# Editing a minibinder against the S1 domain of Rrp4

An exposed β-strand poses a double problem for a binder: its backbone needs hydrogen-bond partners, while the greasy and charged side chains around it need suitable neighbors. The target here, the S1 motif domain of exosome complex component Rrp4 from Thermosphaera aggregans, offered such a site. None of these binders was made or assayed, so all structures and binding effects are predictions.

Target sequence: DDLVIGIVENVGVTAWTLDIRSPYPGVLNASEVIEGFNPLIHNLRNYLDTGDFVIGRIALFDRTRDPVITVKGK

Starting 89-residue binder: SSFEERFRIGNFDFRVNVREGEEFLMKITVRPVEDGAPEPDEAKKAAESNRRKMRRIEAALYRVVRRADRSKSAREILEDWIRELREIL

Modelled complex:
């Protein structure tokens, strides 16, 4: 899939929400970025904060759900 | 492999983290450099100027990424972006 640029809008507990210049926000799961992600010890804001840019690919989008962004190859 | 680049162009600091190989992730932080505390009216003008520059920085990134064919590496994309940034900042 083609590359997409996202700007972090919200830092959640297990995922970031990204502005991808689309009516739907992109969802970037913490496990995509953090090895061995554990929500009890990892703070997502230490890795990406609002206003940061991310370049990744859309892994899943079917217009019934927010697009899931991946930064892993495959 | 992965790498980090830190650089300054114009009045902005850039921090870029890249993961290459089967993964393509580029994490980018851009922050304006502040040289002292400006007066209130000057702070408003500086903020407006920085917002305009940020839009240009973002637009340049979109142009470079959109132009990239499948053979371009993350490092090549970053180098192309830096080249454009030096022209606009």
């Amino acid at each position: 899939d083609d590359l997409v640029i996202g700007i972090v809008e919200n830092v959640g507990v297990t995922a970031w929400t990204l502005d991808i210049r689309s009516p739907y926000p992109g969802v970037l799961n913490a496990s995509e970025v953090i090895e061995g992600f554990n929500p009890l010890i990892h703070n997502l804001r230490n890795y990406l904060d609002t206003g940061d840019f991310v370049i990744g690919r859309i892994a899943l989008f079917d217009r019934t759900r927010d697009p899931v962004i991946t930064v892993k190859g495959k | 492999s992965s790498f980090e680049e830190r650089f300054r162009i114009g009045n902005f600091d850039f921090r870029v983290n890249v993961r290459e190989g089967e993964e393509f992730l580029m994490k980018i932080t851009v922050r304006p450099v502040e040289d002292g505390a400006p007066e209130p009216d000057e702070a408003k003008k500086a903020a407006e100027s920085n917002r305009r520059k940020m839009r240009r920085i973002e637009a340049a990134l979109y142009r470079v990424v959109r132009r990239a064919d499948r053979s371009k590496s993350a490092r090549e994309i970053l180098e192309d972006w830096i080249r454009e940034l030096r022209e606009i900042l």

The binder's third strand paired with the target's backbone at Phe53 and Ile55, while its first helix covered target Leu3, Ile5, Ile7 and Phe53. Each variant was built on, and compared with, the best design up to that point, called the current lead.

## 1. Met26His

Binder Met26, in the third strand, lay against target Ile55 and shared a backbone hydrogen bond with it. Our calculations indicated that Met26His disfavored complex formation, and the starting design remained the current lead. The variant had no reliable docked position, so its contacts could not be read. A shorter, polar imidazole was plausibly a poor partner for isoleucine.

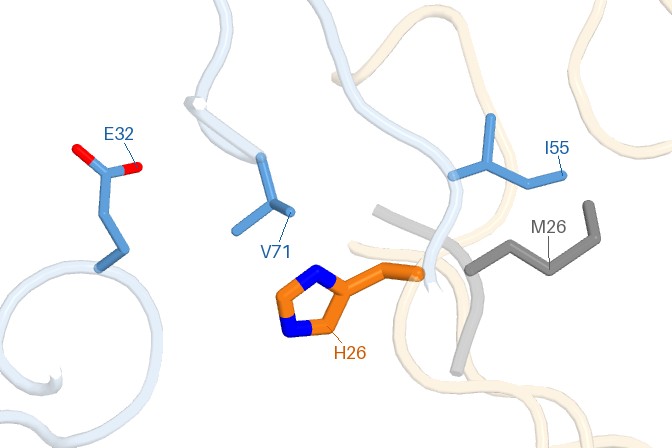
Met26His near target Glu32, Ile55 and Val71, with the old side chain gray, the new one orange and target residues blue. Here and below, any dashes link polar atoms that lie close in one sampled model; the text counts only contacts that most of the models share.

## 2. Phe24Trp

Binder Phe24, on the same strand, rested on target Leu3 and Ile55. For this binder, Phe24Trp was predicted to be roughly binding-neutral, and it was not kept. Tryptophan retained both partners and made a backbone hydrogen bond to target Val71, while binder Arg70 gained a salt bridge to target Asp1. The patch apparently accepted a larger ring without rewarding it.

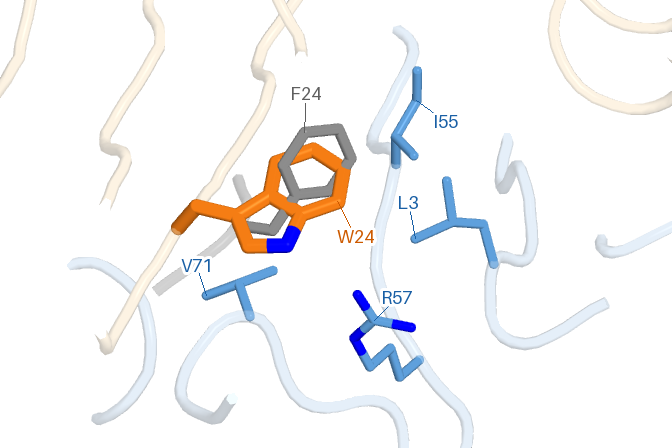
Phe24Trp with target Leu3, Ile55, Arg57 and Val71.

## 3. Tyr62Arg

In the first helix, binder Tyr62 leaned on target Ile5 and Arg21. Given Tyr62Arg, the model expected greatly improved binding, and this variant became the current lead. Arginine kept both partners, despite bringing its positive charge close to Arg21. Elsewhere, binder Arg19 hydrogen-bonded to the backbone of target Val33, and binder Glu23 met target Val71. A flexible side chain may have let the binder settle better, but the local contacts did not explain the gain.

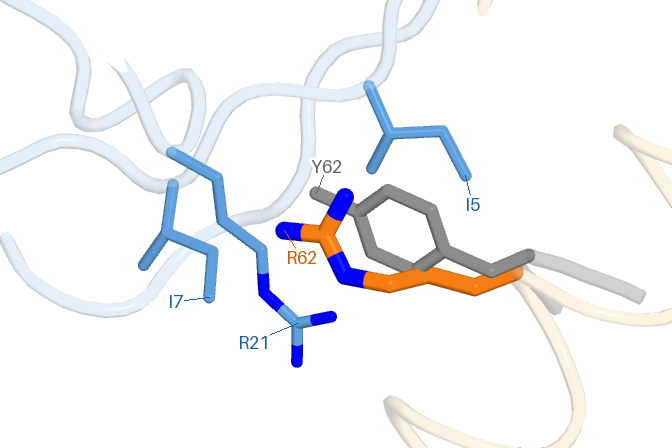
Tyr62Arg with target Ile5, Ile7 and Arg21.

## 4. Phe24Met

In the current lead, binder Phe24 contacted target Leu3, Ile55 and Arg57. With Phe24Met, predicted affinity fell sharply, and the edit was dropped. Methionine only grazed Ile55, and binder Arg19 lost a hydrogen bond to the backbone of target Glu32. Since tryptophan had been tolerated, the position probably needed a broad aromatic face to span these residues.

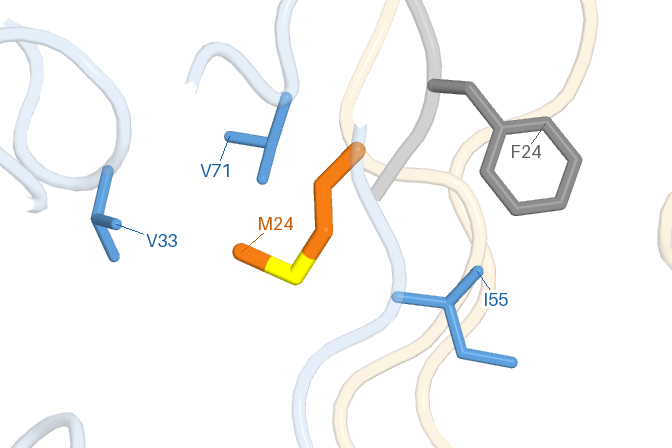
Phe24Met, with the old binder overlaid on the new pose, near target Val33, Ile55 and Val71.

## 5. Lys27Met

Binder Lys27, in the third strand, lay against target Leu48. The thing to know about Lys27Met was that it strengthened the modelled interaction, making this the current lead. Methionine touched both Leu48 and target Val33, and binder Arg19 also came to rest on Val33. An uncharged chain of similar reach likely suited these aliphatic neighbors better than one ending in an ammonium group.

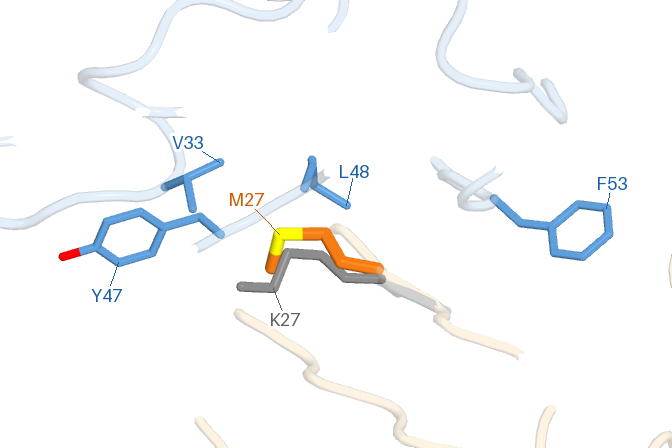
Lys27Met with target Val33, Tyr47, Leu48 and Phe53.

## 6. Ile77Tyr

Binder Ile77, in the second helix, just brushed target Leu3. The calculations had Ile77Tyr disfavoring the complex, so it was discarded. Tyrosine found no lasting partner on the target. Binder Arg19 shifted from target Val33 to Val71, binder Glu23 lost Val71, and binder Leu25 picked up target Gly56 and Lys72. The bulky ring may have disturbed the binder's own packing and thereby its fit.

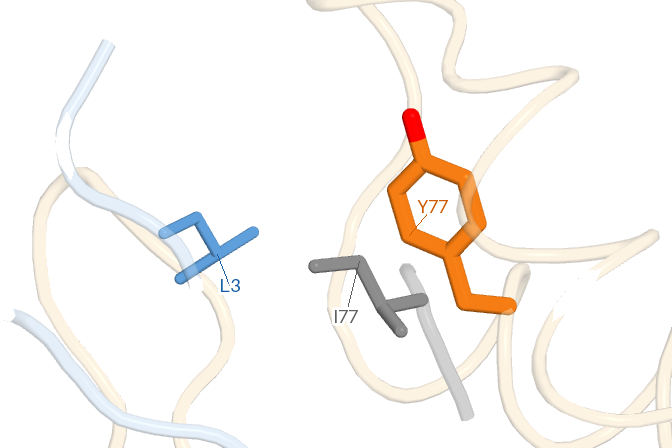
Ile77Tyr with target Leu3.

## 7. Ile28Val

Binder Ile28, in the third strand, sat against target Phe53 and made a backbone hydrogen bond with it. In this binder, Ile28Val was predicted to hinder binding severely, and isoleucine stayed. Valine preserved both interactions, although binder Glu23 lost touch with target Val71. The contacts hardly accounted for so large an effect; perhaps losing one carbon loosened the fit against the ring.

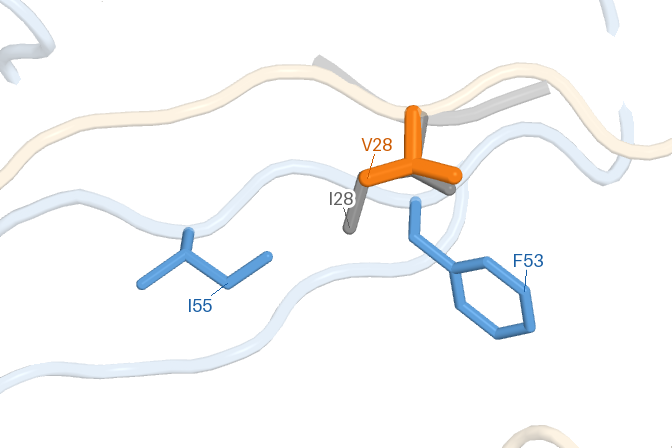
Ile28Val with target Phe53 and Ile55.

## 8. Arg19Glu

From the second strand, binder Arg19 lay on target Val33 and hydrogen-bonded to its backbone. Given Arg19Glu, the model expected essentially unaltered binding, and the current lead stood. Glutamate lost the hydrogen bond and only skimmed target Val33 and Val71. Tolerance of a charge reversal suggested that the arginine's contacts contributed little in this design.

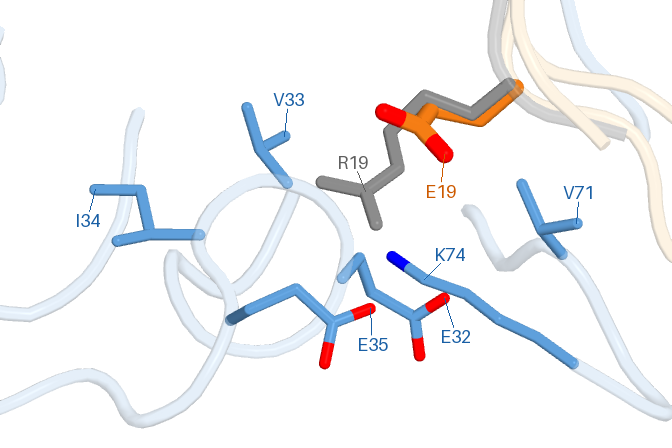
Arg19Glu with target Glu32, Val33, Glu35 and Val71.

## 9. Met26Val

Binder Met26 still met target Ile55 through both side chain and backbone. With Met26Val, affinity was expected to decrease, and the edit was set aside. Valine kept both kinds of contact, leaving no obvious cause. Methionine's longer, pliable chain may have fitted around Ile55 better than a short, branched one.

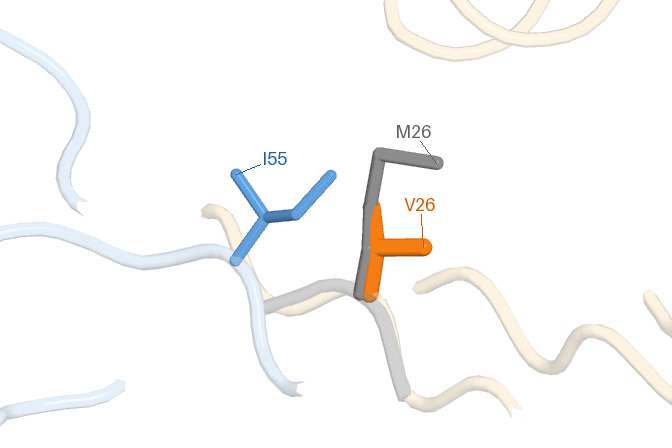
Met26Val with target Ile55.

## 10. Leu25Val

Binder Leu25, in the third strand, touched target Leu28 in the current lead. Leu25Val strengthened the predicted interaction and was carried forward. Although smaller, valine contacted target Leu28, Val33 and Val71, and binder Glu22 gained a backbone hydrogen bond to Val71. Valine favors strand geometry, and its compactness may have let this end of the strand sit closer.

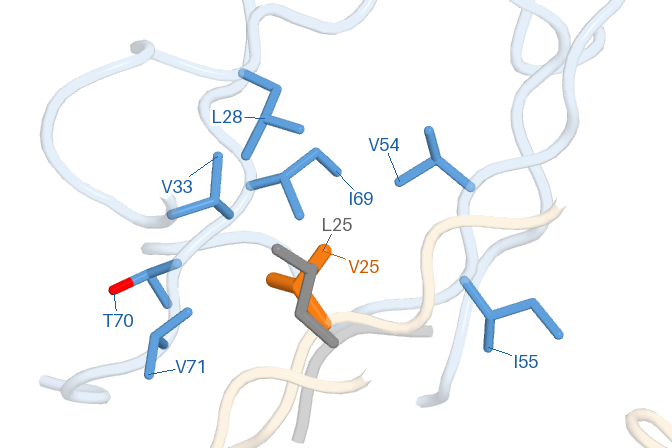
Leu25Val with target Leu28, Val33, Val54, Ile69 and Val71.

## 11. Gly21Asp

Binder Gly21, in the loop before the third strand, made only glancing contact with target Val71. Our calculations indicated that Gly21Asp strongly disfavored complex formation, and glycine was retained. Aspartate had no steady target partner. Some contacts formed elsewhere, but binder Glu22 lost its backbone bond to target Val71, binder Arg15 its hydrogen bond to target Tyr47, and binder Arg19 its salt bridge to target Glu35. The turn may have relied on backbone angles that glycine adopts most easily.

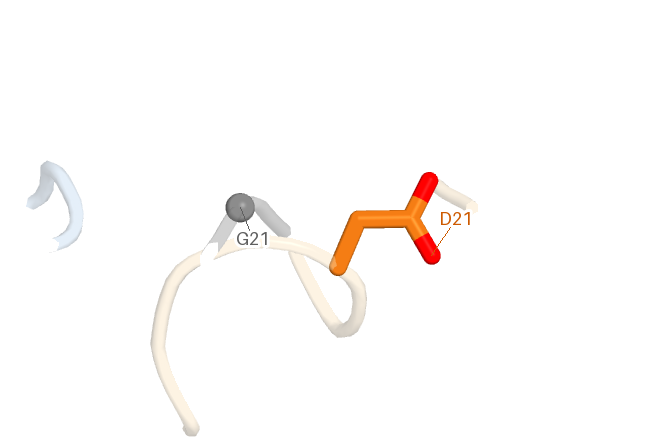
Gly21Asp, with the old binder overlaid on the new pose and no target residue near enough to draw.

## 12. Met26Val

This edit returned in a binder now carrying Val25, with Met26 still paired with and resting on target Ile55. Here Met26Val was computed to hinder binding greatly, and methionine stayed. Valine again held Ile55, but binder Glu22 lost target Val71 and Lys72, and binder Val65 lost Ile55. New polar contacts from binder Arg19 and Arg70 evidently did not compensate. The shorter side chain may have unsettled the surrounding packing.

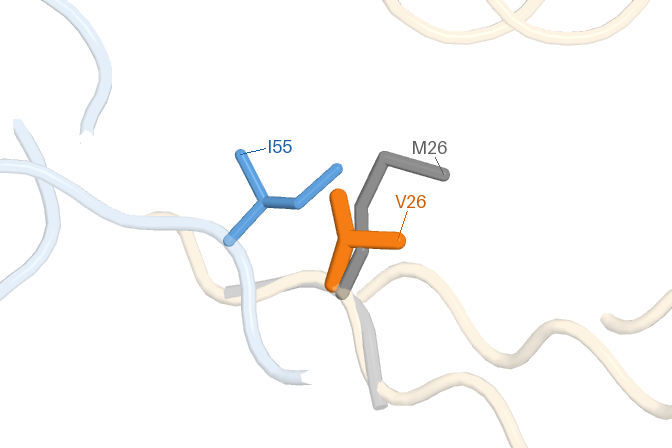
Met26Val in the Val25 background, with target Ile55.

## 13. Glu23Ser

Binder loop residue Glu23 lay against target Arg57 and Val71, with a salt bridge to the former and a backbone hydrogen bond to the latter. Given Glu23Ser, the model expected about the same binding, so the current lead was unchanged. Serine kept the backbone bond and hydrogen-bonded to Arg57, while binder Val25 gained target Thr70. The salt bridge therefore seemed replaceable.

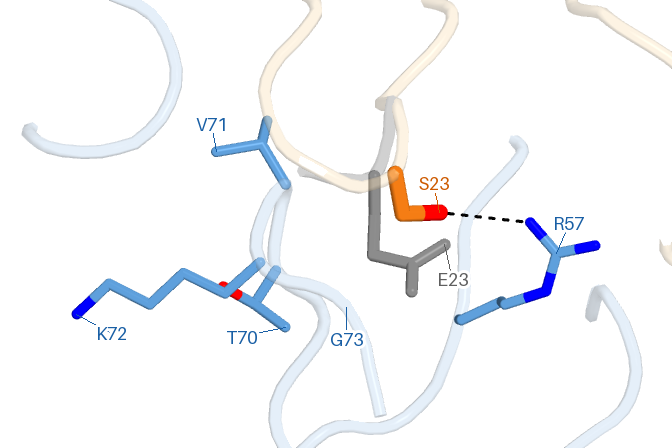
Glu23Ser with target Arg57, Thr70, Val71 and Lys72.

## 14. Glu22Thr

Next door, binder Glu22 made a backbone hydrogen bond to target Val71 and leaned on target Lys72. With Glu22Thr, predicted affinity stayed about level, and the edit was not adopted. Threonine kept the hydrogen bond but lost Lys72, suggesting that the side-chain contact mattered little.

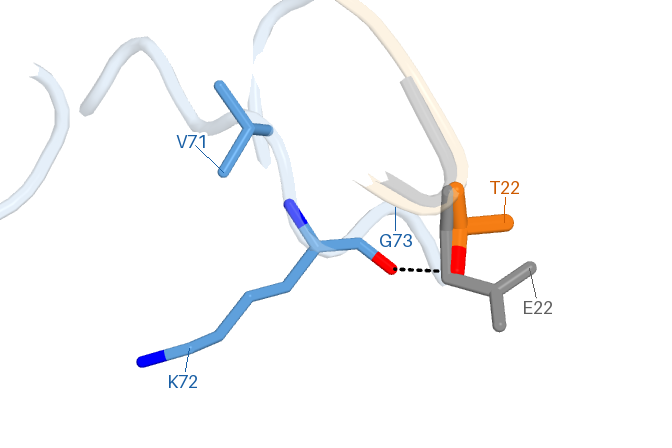
Glu22Thr with target Val71, Lys72 and Gly73.

## 15. Arg31Phe

At the far end of the third strand, binder Arg31 formed a salt bridge with target Asp52. Arg31Phe left the modelled interaction much as it was, and was not retained. Phenylalanine made no persistent target contact; binder Arg15 lost its bond to target Tyr47, while binder Arg70 paired with target Asp1. The original bridge may have been worth little, as is common near water, or the changes may have offset each other.

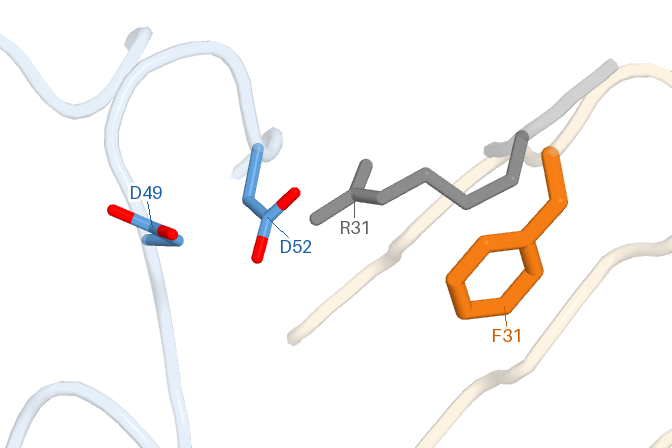
Arg31Phe with target Asp49 and Asp52.

## 16. Glu23Asp

Binder Glu23 still held its salt bridge to target Arg57 and its backbone bond to target Val71. The calculations found Glu23Asp about neutral toward complex formation, and the current lead stayed. Aspartate preserved these contacts, and binder Arg70 gained a bridge to target Asp1. As with serine, side-chain length seemed unimportant here.

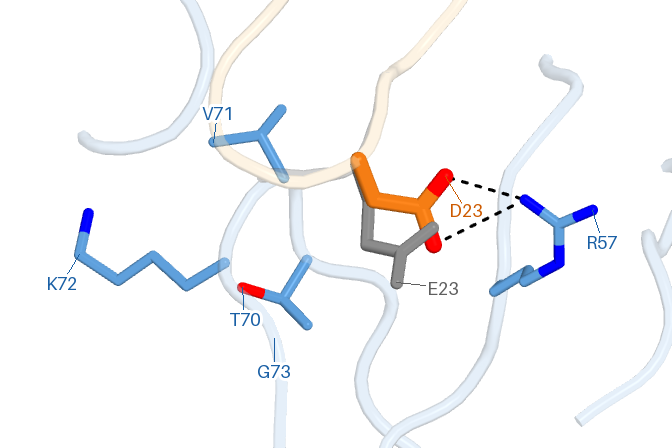
Glu23Asp with target Arg57, Thr70, Val71 and Lys72.

## The resulting design and the site's preferences

The best design overall carried Leu25Val + Lys27Met + Tyr62Arg. It was predicted to bind far better than the start, with a confidently modelled interface.

Final sequence: SSFEERFRIGNFDFRVNVREGEEFVMMITVRPVEDGAPEPDEAKKAAESNRRKMRRIEAALRRVVRRADRSKSAREILEDWIRELREIL

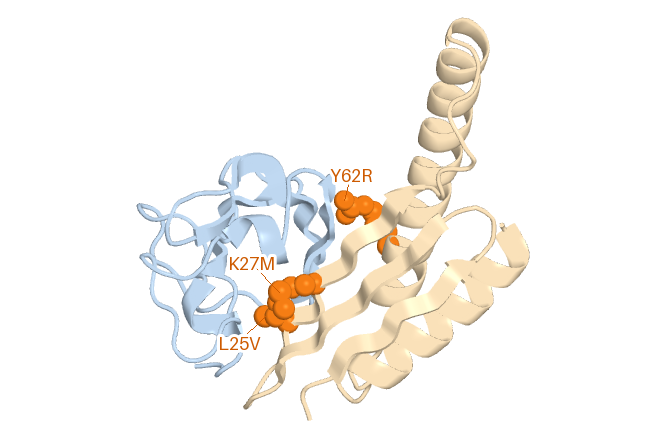
The whole final complex, with the target pale blue, the binder pale orange and side chains that differ from the start as orange spheres.

The predictions favored a binder strand paired with the target's backbone at Phe53 and Ile55, with hydrophobic side chains on both faces. One face called for an aromatic ring at binder position 24 near target Leu3, methionine at 26 against target Ile55, and isoleucine at 28 against target Phe53. The other preferred compact valine at 25 and uncharged methionine at 27, facing target Leu28, Val33, Leu48 and Val71.

On the helix, the models favored arginine over tyrosine at binder position 62, for unclear reasons. Binder Met54, Leu61 and Val65 also covered the hydrophobic patch but were never varied. Charged side chains at binder positions 19, 22, 23 and 31 could be replaced individually with little predicted effect, though every replacement at 22 and 23 kept the backbone bond to target Val71.

The calculations argued against trimming the hydrophobic side chains at binder positions 24, 26 and 28, and against histidine at 26, aspartate in place of the loop's Gly21, or tyrosine at 77.